# A nanobody at the strand and helix of a PqqD family chaperone

The target is an HPr-rel-A system PqqD family peptide chaperone from a Bacteroidales bacterium, or possibly one domain of it. The binding site spans a few strands, their adjoining loops and the face of a helix. The binder is a nanobody of 124 residues, numbered sequentially rather than by an antibody scheme.

Target sequence: MKVNQSIAISENGFIFNPITGDTFTLNDSGFQILTMLKSGKSQDEIKDKLLSEYEVDELVLERYLQDFISDLKRNNLLLEE

Starting nanobody: QVQLQESGGGLVQAGGSLRLSCAASGRTSSVKTMGWFRQAPGKEREFVAAINLSDDSTYDADSVKGRFAISRDNAKNTVYLQMNSLKPEDTAVYYCAASDLLLLSLNERNYDYWGQGTQVTVSS

Nothing here is measured in a laboratory: the structures are predicted, and each effect is judged from those predictions.

At the start, the nanobody's CDR3 runs along target strand residues D22 to T25 and reaches the helix between Y64 and R74, while CDR2 meets target F14, T25 and N27. Every change is made in the nanobody, and each variant is built on and compared with the incumbent, the best design so far.

## The rim at target D22 and N27

R109Y, in CDR3, ranks lower than the starting design. The arginine forms a salt bridge with target D22. The tyrosine lies against D22 and hydrogen-bonds to it and to the backbone of target T20, while binder N110 loses its own bond to D22. The new neutral contacts apparently do not make up for those lost.

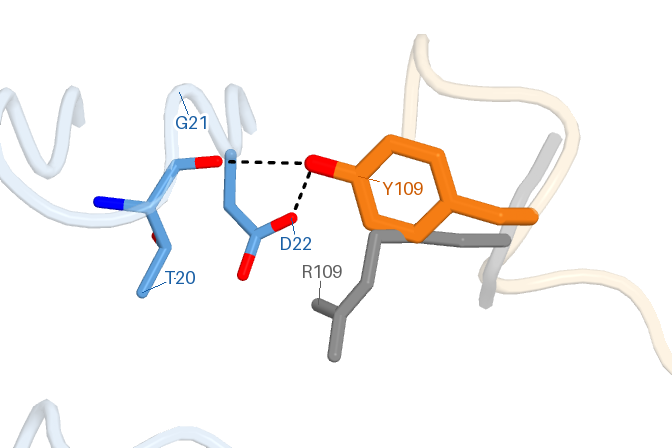
R109Y beside target T20, G21 and D22, with the old side chain gray, the new one orange and target residues blue. Here and below, any dashes link polar atoms that lie close in one sampled model; the description keeps to bonds found in a majority of the models.

D55T, in CDR2, is predicted to be deleterious. The aspartate's hydrogen bond to target N27 gives way to a threonine contact with target Y64, and binder S57 settles against N27. A carboxylate is a good acceptor for an asparagine amide, and simple packing seems a poor substitute.

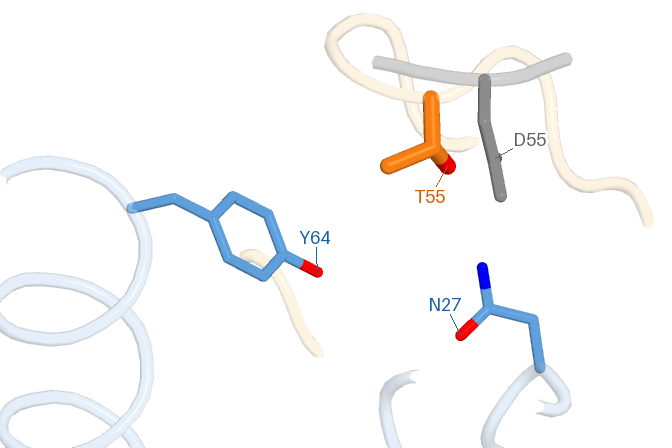
D55T with target N27 and Y64.

R109T also comes out behind in the prediction. Threonine is short and uncharged, and only grazes target D22, so the likely cost is a salt bridge given up with little in return.

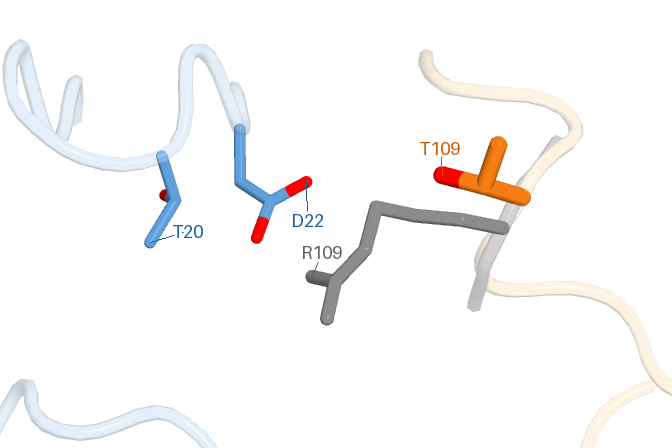
R109T with target T20 and D22.

## The helix face and the neighboring strand

The combination of K32Y and M34V in CDR1, S54V in CDR2 and L103I in CDR3 is inferior by the score. Position 32 skims target D67 with either side chain, position 34 stays off the target, and position 54 loses a faint contact with target Y64. I103 keeps target F24, F68 and D71 but trades L72 for L26, and binder N110 loses its bond to D22. The setback cannot be assigned to any one change.

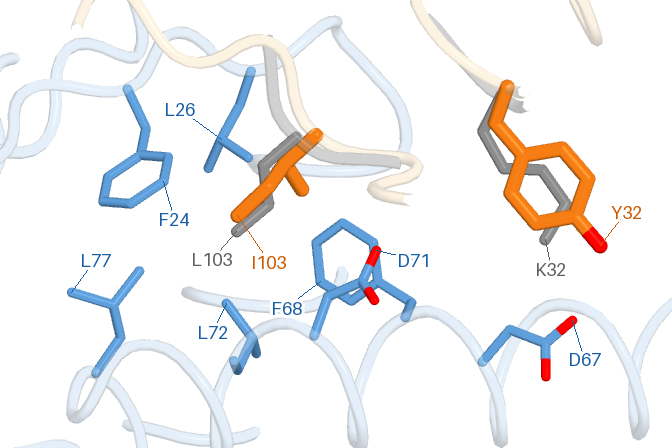
L103I and K32Y with target F24, L26, D67, F68, D71, L72 and L77.

L101M, in CDR3, is predicted to be beneficial and gives a new incumbent. Leucine rests against target D71 alone, whereas methionine also reaches R74. Its longer, flexible chain may fit better along the aliphatic parts of these charged helix residues.

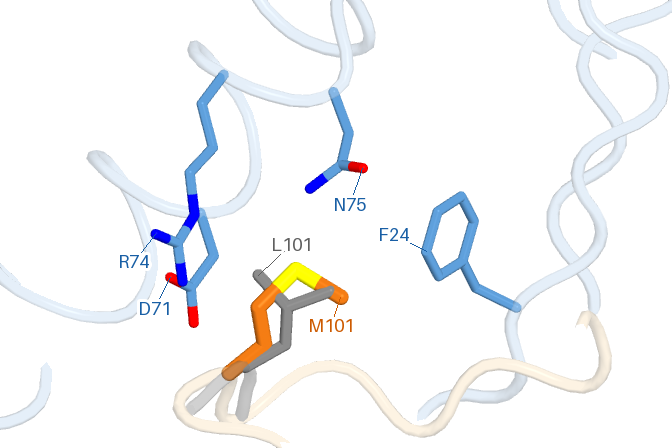
L101M with target F24, D71, R74 and N75.

L104Y, also in CDR3, ranks far lower. The leucine lies against target T25, and their backbones hydrogen-bond as paired strands do. With tyrosine, no reliable binding arrangement is predicted. A large ring may not fit where the main chains come so close.

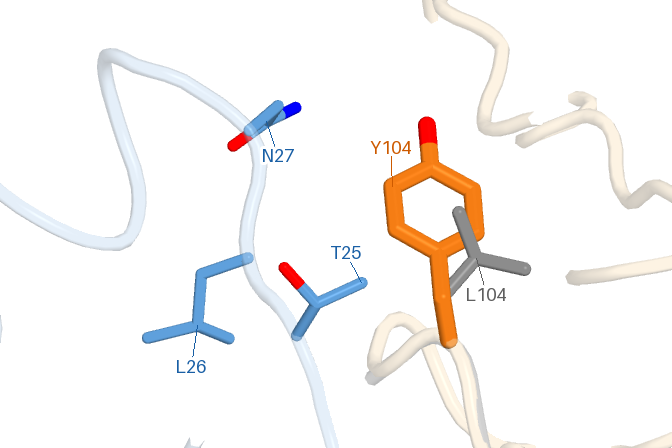
L104Y with target T25, L26 and N27.

Together, N52H and Y59W in CDR2 and D100F and L106P in CDR3 are predicted to be severely damaging. In the incumbent, N52 brushes target N27, Y59 covers F14 and T25, D100 forms a salt bridge with R74, and L106 pairs with the backbone of T23. The variant cannot be placed with confidence. Phenylalanine has no charge and proline no backbone NH, so both are plausible culprits, but neither is tested alone.

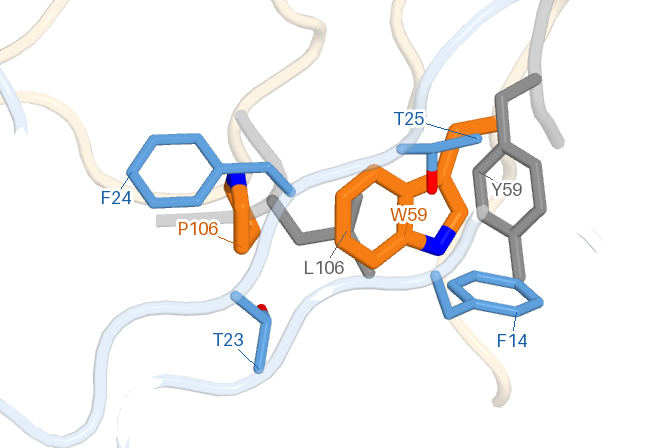
Y59W and L106P with target F14, T23, F24 and T25.

## The pocket between strand and helix, and its surroundings

L103F comes out ahead in the prediction and joins M101 in the incumbent. Leucine sits among target F24, F68, D71 and L72. Phenylalanine keeps these and extends to L26 and L77, which suggests that the ring fills a largely hydrophobic pocket more completely. Nearby, binder M101 shifts from target R74 to F24, N110 moves its hydrogen bond from D22 to N75, and K32 loses a salt bridge that it makes with D67 in the previous incumbent.

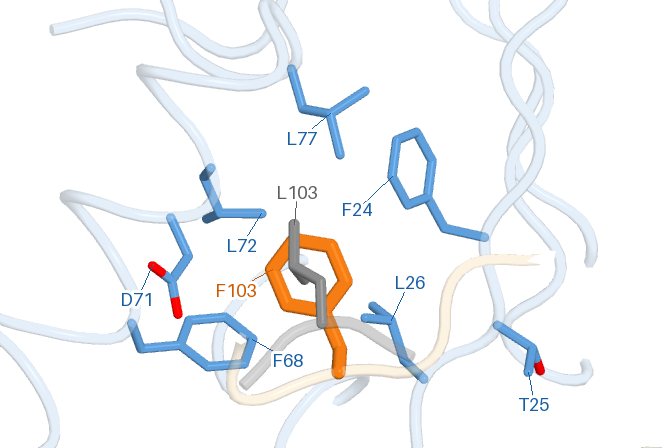
L103F with target F24, T25, L26, F68, D71, L72 and L77.

L104H is predicted to be strongly deleterious. Where leucine gives side-chain and backbone contact with target T25, histidine yields no dependable model of the complex. As with tyrosine, a rigid, partly polar ring seems ill suited to this spot.

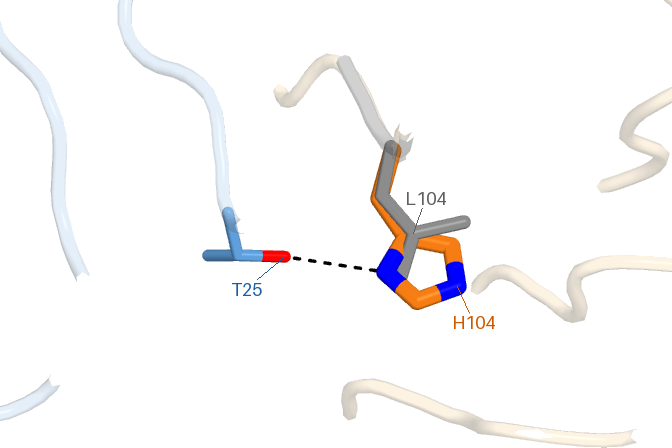
L104H with target T25.

N52S, in CDR2, falls far behind in the prediction. Asparagine only brushes target N27, and serine makes no lasting target contact. Binder D55 also loses its packing against N27, and N110 its bond to N75. These modest differences hardly explain so large a drop; N52 may help to shape its own loop.

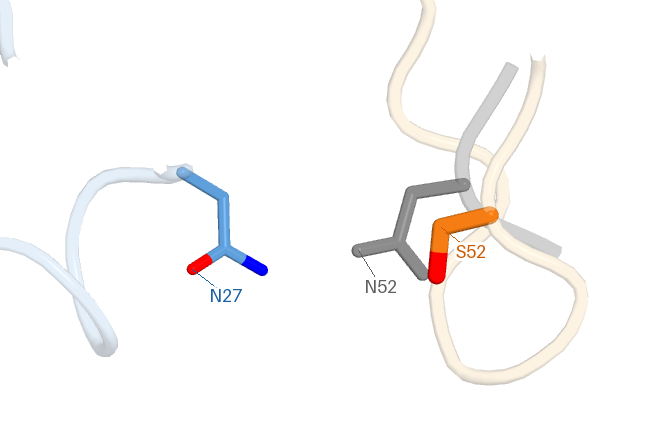
N52S with target N27.

F103N ranks far lower, and the prediction no longer settles on a binding mode. The change replaces the ring that spans the pocket with a small polar amide. Burying it among the target's phenylalanines and leucines would probably leave empty space and unsatisfied hydrogen-bonding groups.

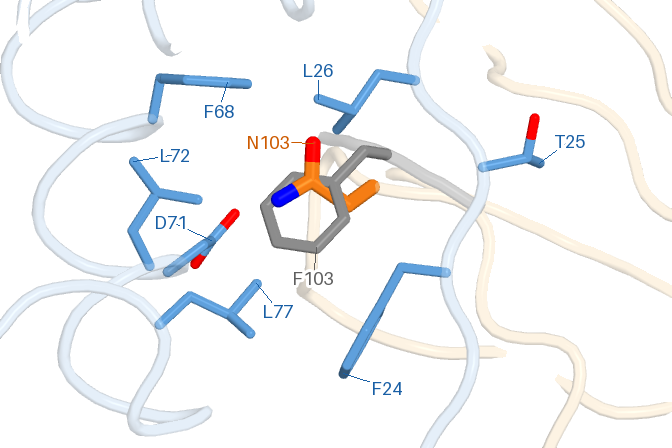
F103N with target F24, T25, L26, F68, D71, L72 and L77.

## The flanks of the pocket

S54V, M101L, R109Y and N110H are predicted to be advantageous as a set, and all pass into the incumbent alongside F103. Position 54 exchanges a glancing contact with target N27 for one with Y64. The restored L101 keeps target D71 but lets go of F24. Y109 hydrogen-bonds to D22 in place of the salt bridge, and H110 lies against D22 and F24 instead of bonding to N75. Binder L106 also gains target F14, and N107 gains a bond to the backbone of G21.

The gain may reflect a closer fit along the strands, but no single change can be credited. R109Y alone was unfavorable and methionine earlier beat leucine at 101, so the value of these residues appears to depend on their neighbors.

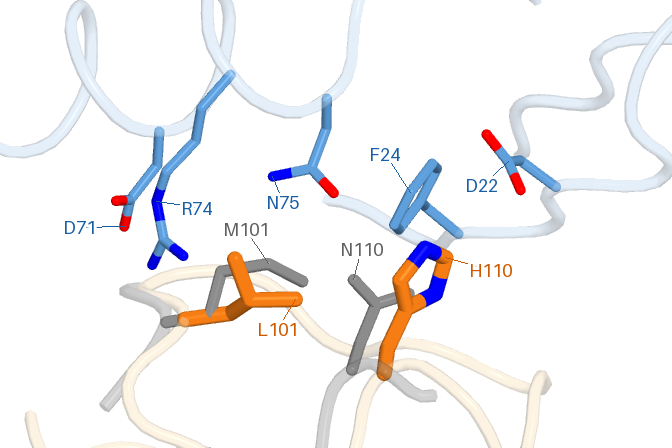
M101L and N110H with target D22, F24, D71, R74 and N75.

L102V, in CDR3, is inferior by the score. Valine keeps the backbone hydrogen bond to target D71 and the contacts with D67 and F68. It adds packing against D71 but no longer reaches Y64, so leucine's extra length probably matters for covering the helix.

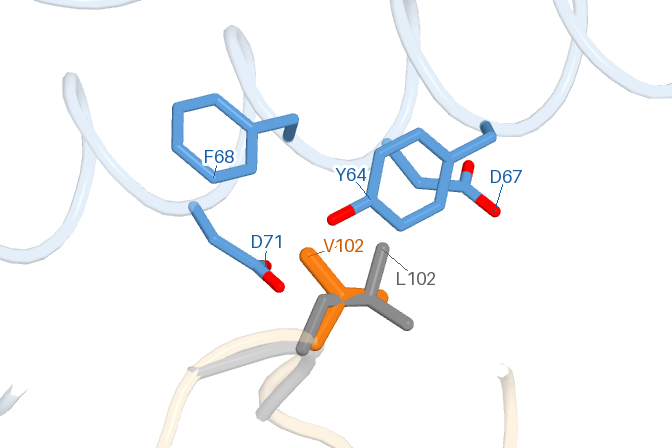
L102V with target Y64, D67, F68 and D71.

L101N is predicted to be very damaging. Leucine leans on target D71, whereas asparagine leaves the nanobody without a convincing placement. Since both leucine and methionine serve here, the position seems to need a nonpolar chain despite its acidic neighbor.

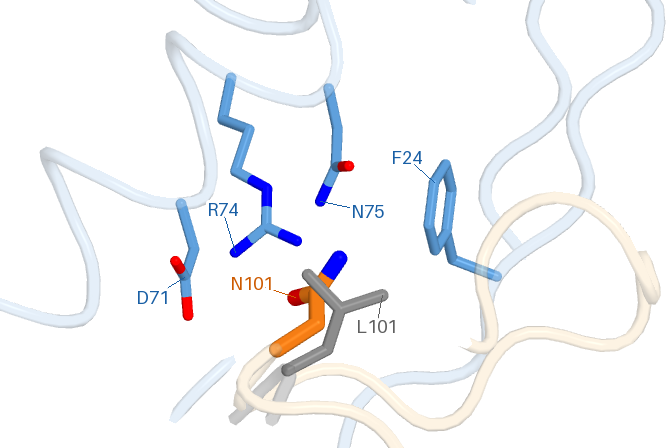
L101N with target F24, D71, R74 and N75.

L106V ranks much lower. The backbone pairing and side-chain contact with target T23 both survive, but the shorter valine does not reach F14. Losing that hydrophobic contact is the visible difference, though it may not account for the whole drop.

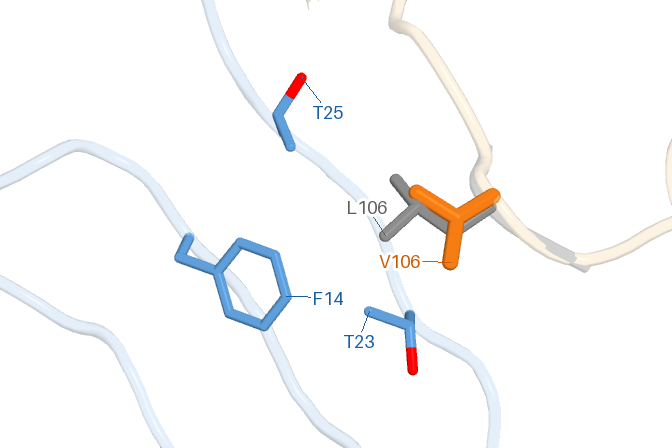
L106V with target F14, T23 and T25.

## CDR3 across strand and helix

The CDR3 changes D100Y, L102I, S105Y and N107L together come out far behind in the prediction, with no trustworthy complex. They remove the charge that pairs with target R74, reshape the side chain lying along the helix, add bulk beside F24, and take away an amide where the loop hydrogen-bonds to the backbones of G21 and T23. Any of these could contribute.

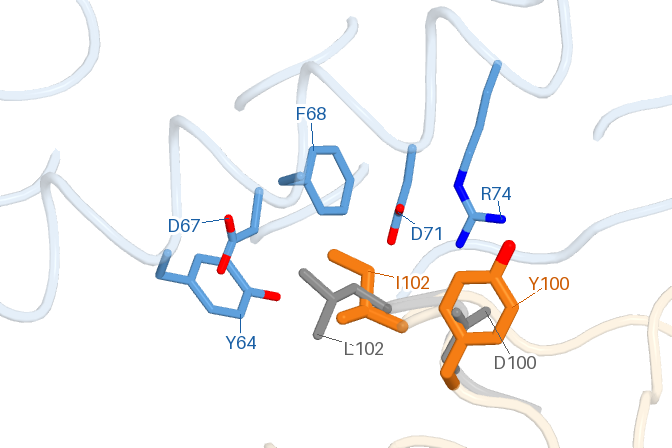
L102I and D100Y, overlaid on the incumbent's pose, with target Y64, D67, F68, D71 and R74.

The reversion F103L is predicted to be strongly deleterious. Leucine retains target F24, F68, D71 and L72 but loses L26 and L77. Gains elsewhere do not compensate: binder K32 forms a salt bridge with D67, V54 meets Y64, and Y109 bonds to the backbone of T20. Phenylalanine thus outranks leucine in two backgrounds, supporting the idea that filling the pocket matters.

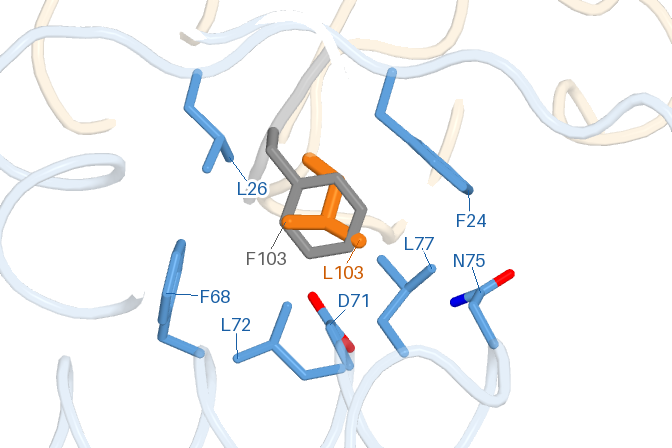
F103L with target F24, L26, F68, D71, L72, N75 and L77.

D55N, L101F, F103L and L106I in combination are far inferior by the score. In the incumbent these positions engage target N27, D71, the pocket, and F14 with T23, respectively; the variant has no credible pose in which to compare them. F103L is costly by itself, so little can be concluded about the other changes.

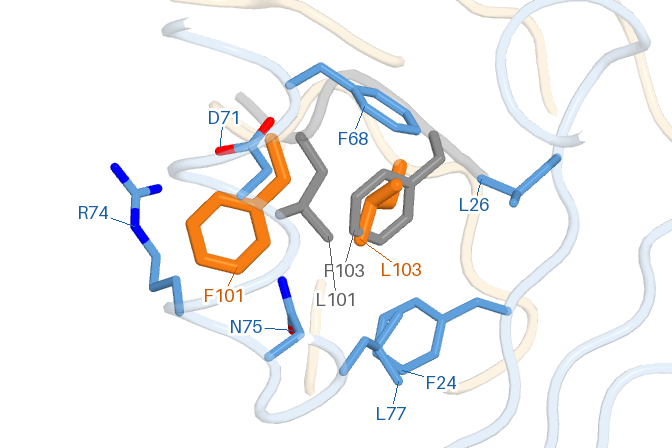
F103L and L101F with target F24, L26, F68, D71, R74, N75 and L77.

## The whole interface

The best design carries S54V, L103F, R109Y and N110H, with position 101 back at leucine. It ranks far above the starting nanobody, and its interface is predicted with confidence.

Final nanobody: QVQLQESGGGLVQAGGSLRLSCAASGRTSSVKTMGWFRQAPGKEREFVAAINLVDDSTYDADSVKGRFAISRDNAKNTVYLQMNSLKPEDTAVYYCAASDLLFLSLNEYHYDYWGQGTQVTVSS

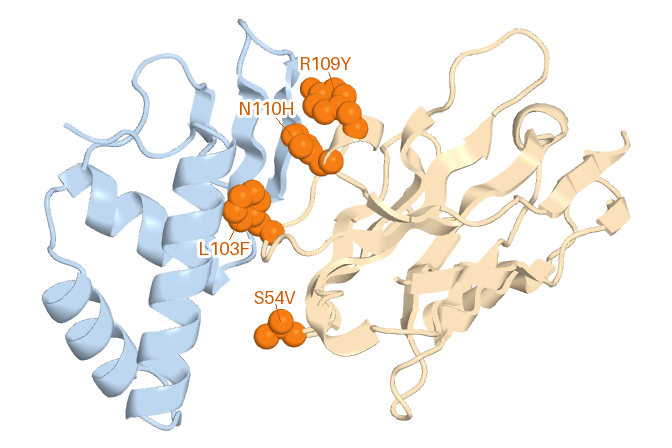
The final complex, with the target pale blue, the binder pale orange and the side chains that differ from the start as orange spheres.

The predictions favor a CDR3 that pairs its backbone with target T23 and T25 and places a large hydrophobic ring, F103, in the pocket lined by target F24, L26, F68, L72 and L77. Around it they favor aliphatic side chains with enough reach: leucine or methionine at binder 101 against target D71, and leucines at 102 along the helix, at 104 over T25 and at 106 against F14.

At the rim, the favored design keeps binder D55 bonded to target N27, with N52 nearby. It also retains D100 against target R74, Y59 over F14 and T25, and N107 along the backbone of G21 and T23, though none of these is varied alone. Near target D22, binder R109 is preferred in the starting context, while Y109 and H110 are favored only as part of a combination.

The changes to avoid, by these predictions, are a small polar residue at binder 101 or 103, tyrosine or histidine at 104, threonine at 55, and shorter side chains at 52, 102 or 106.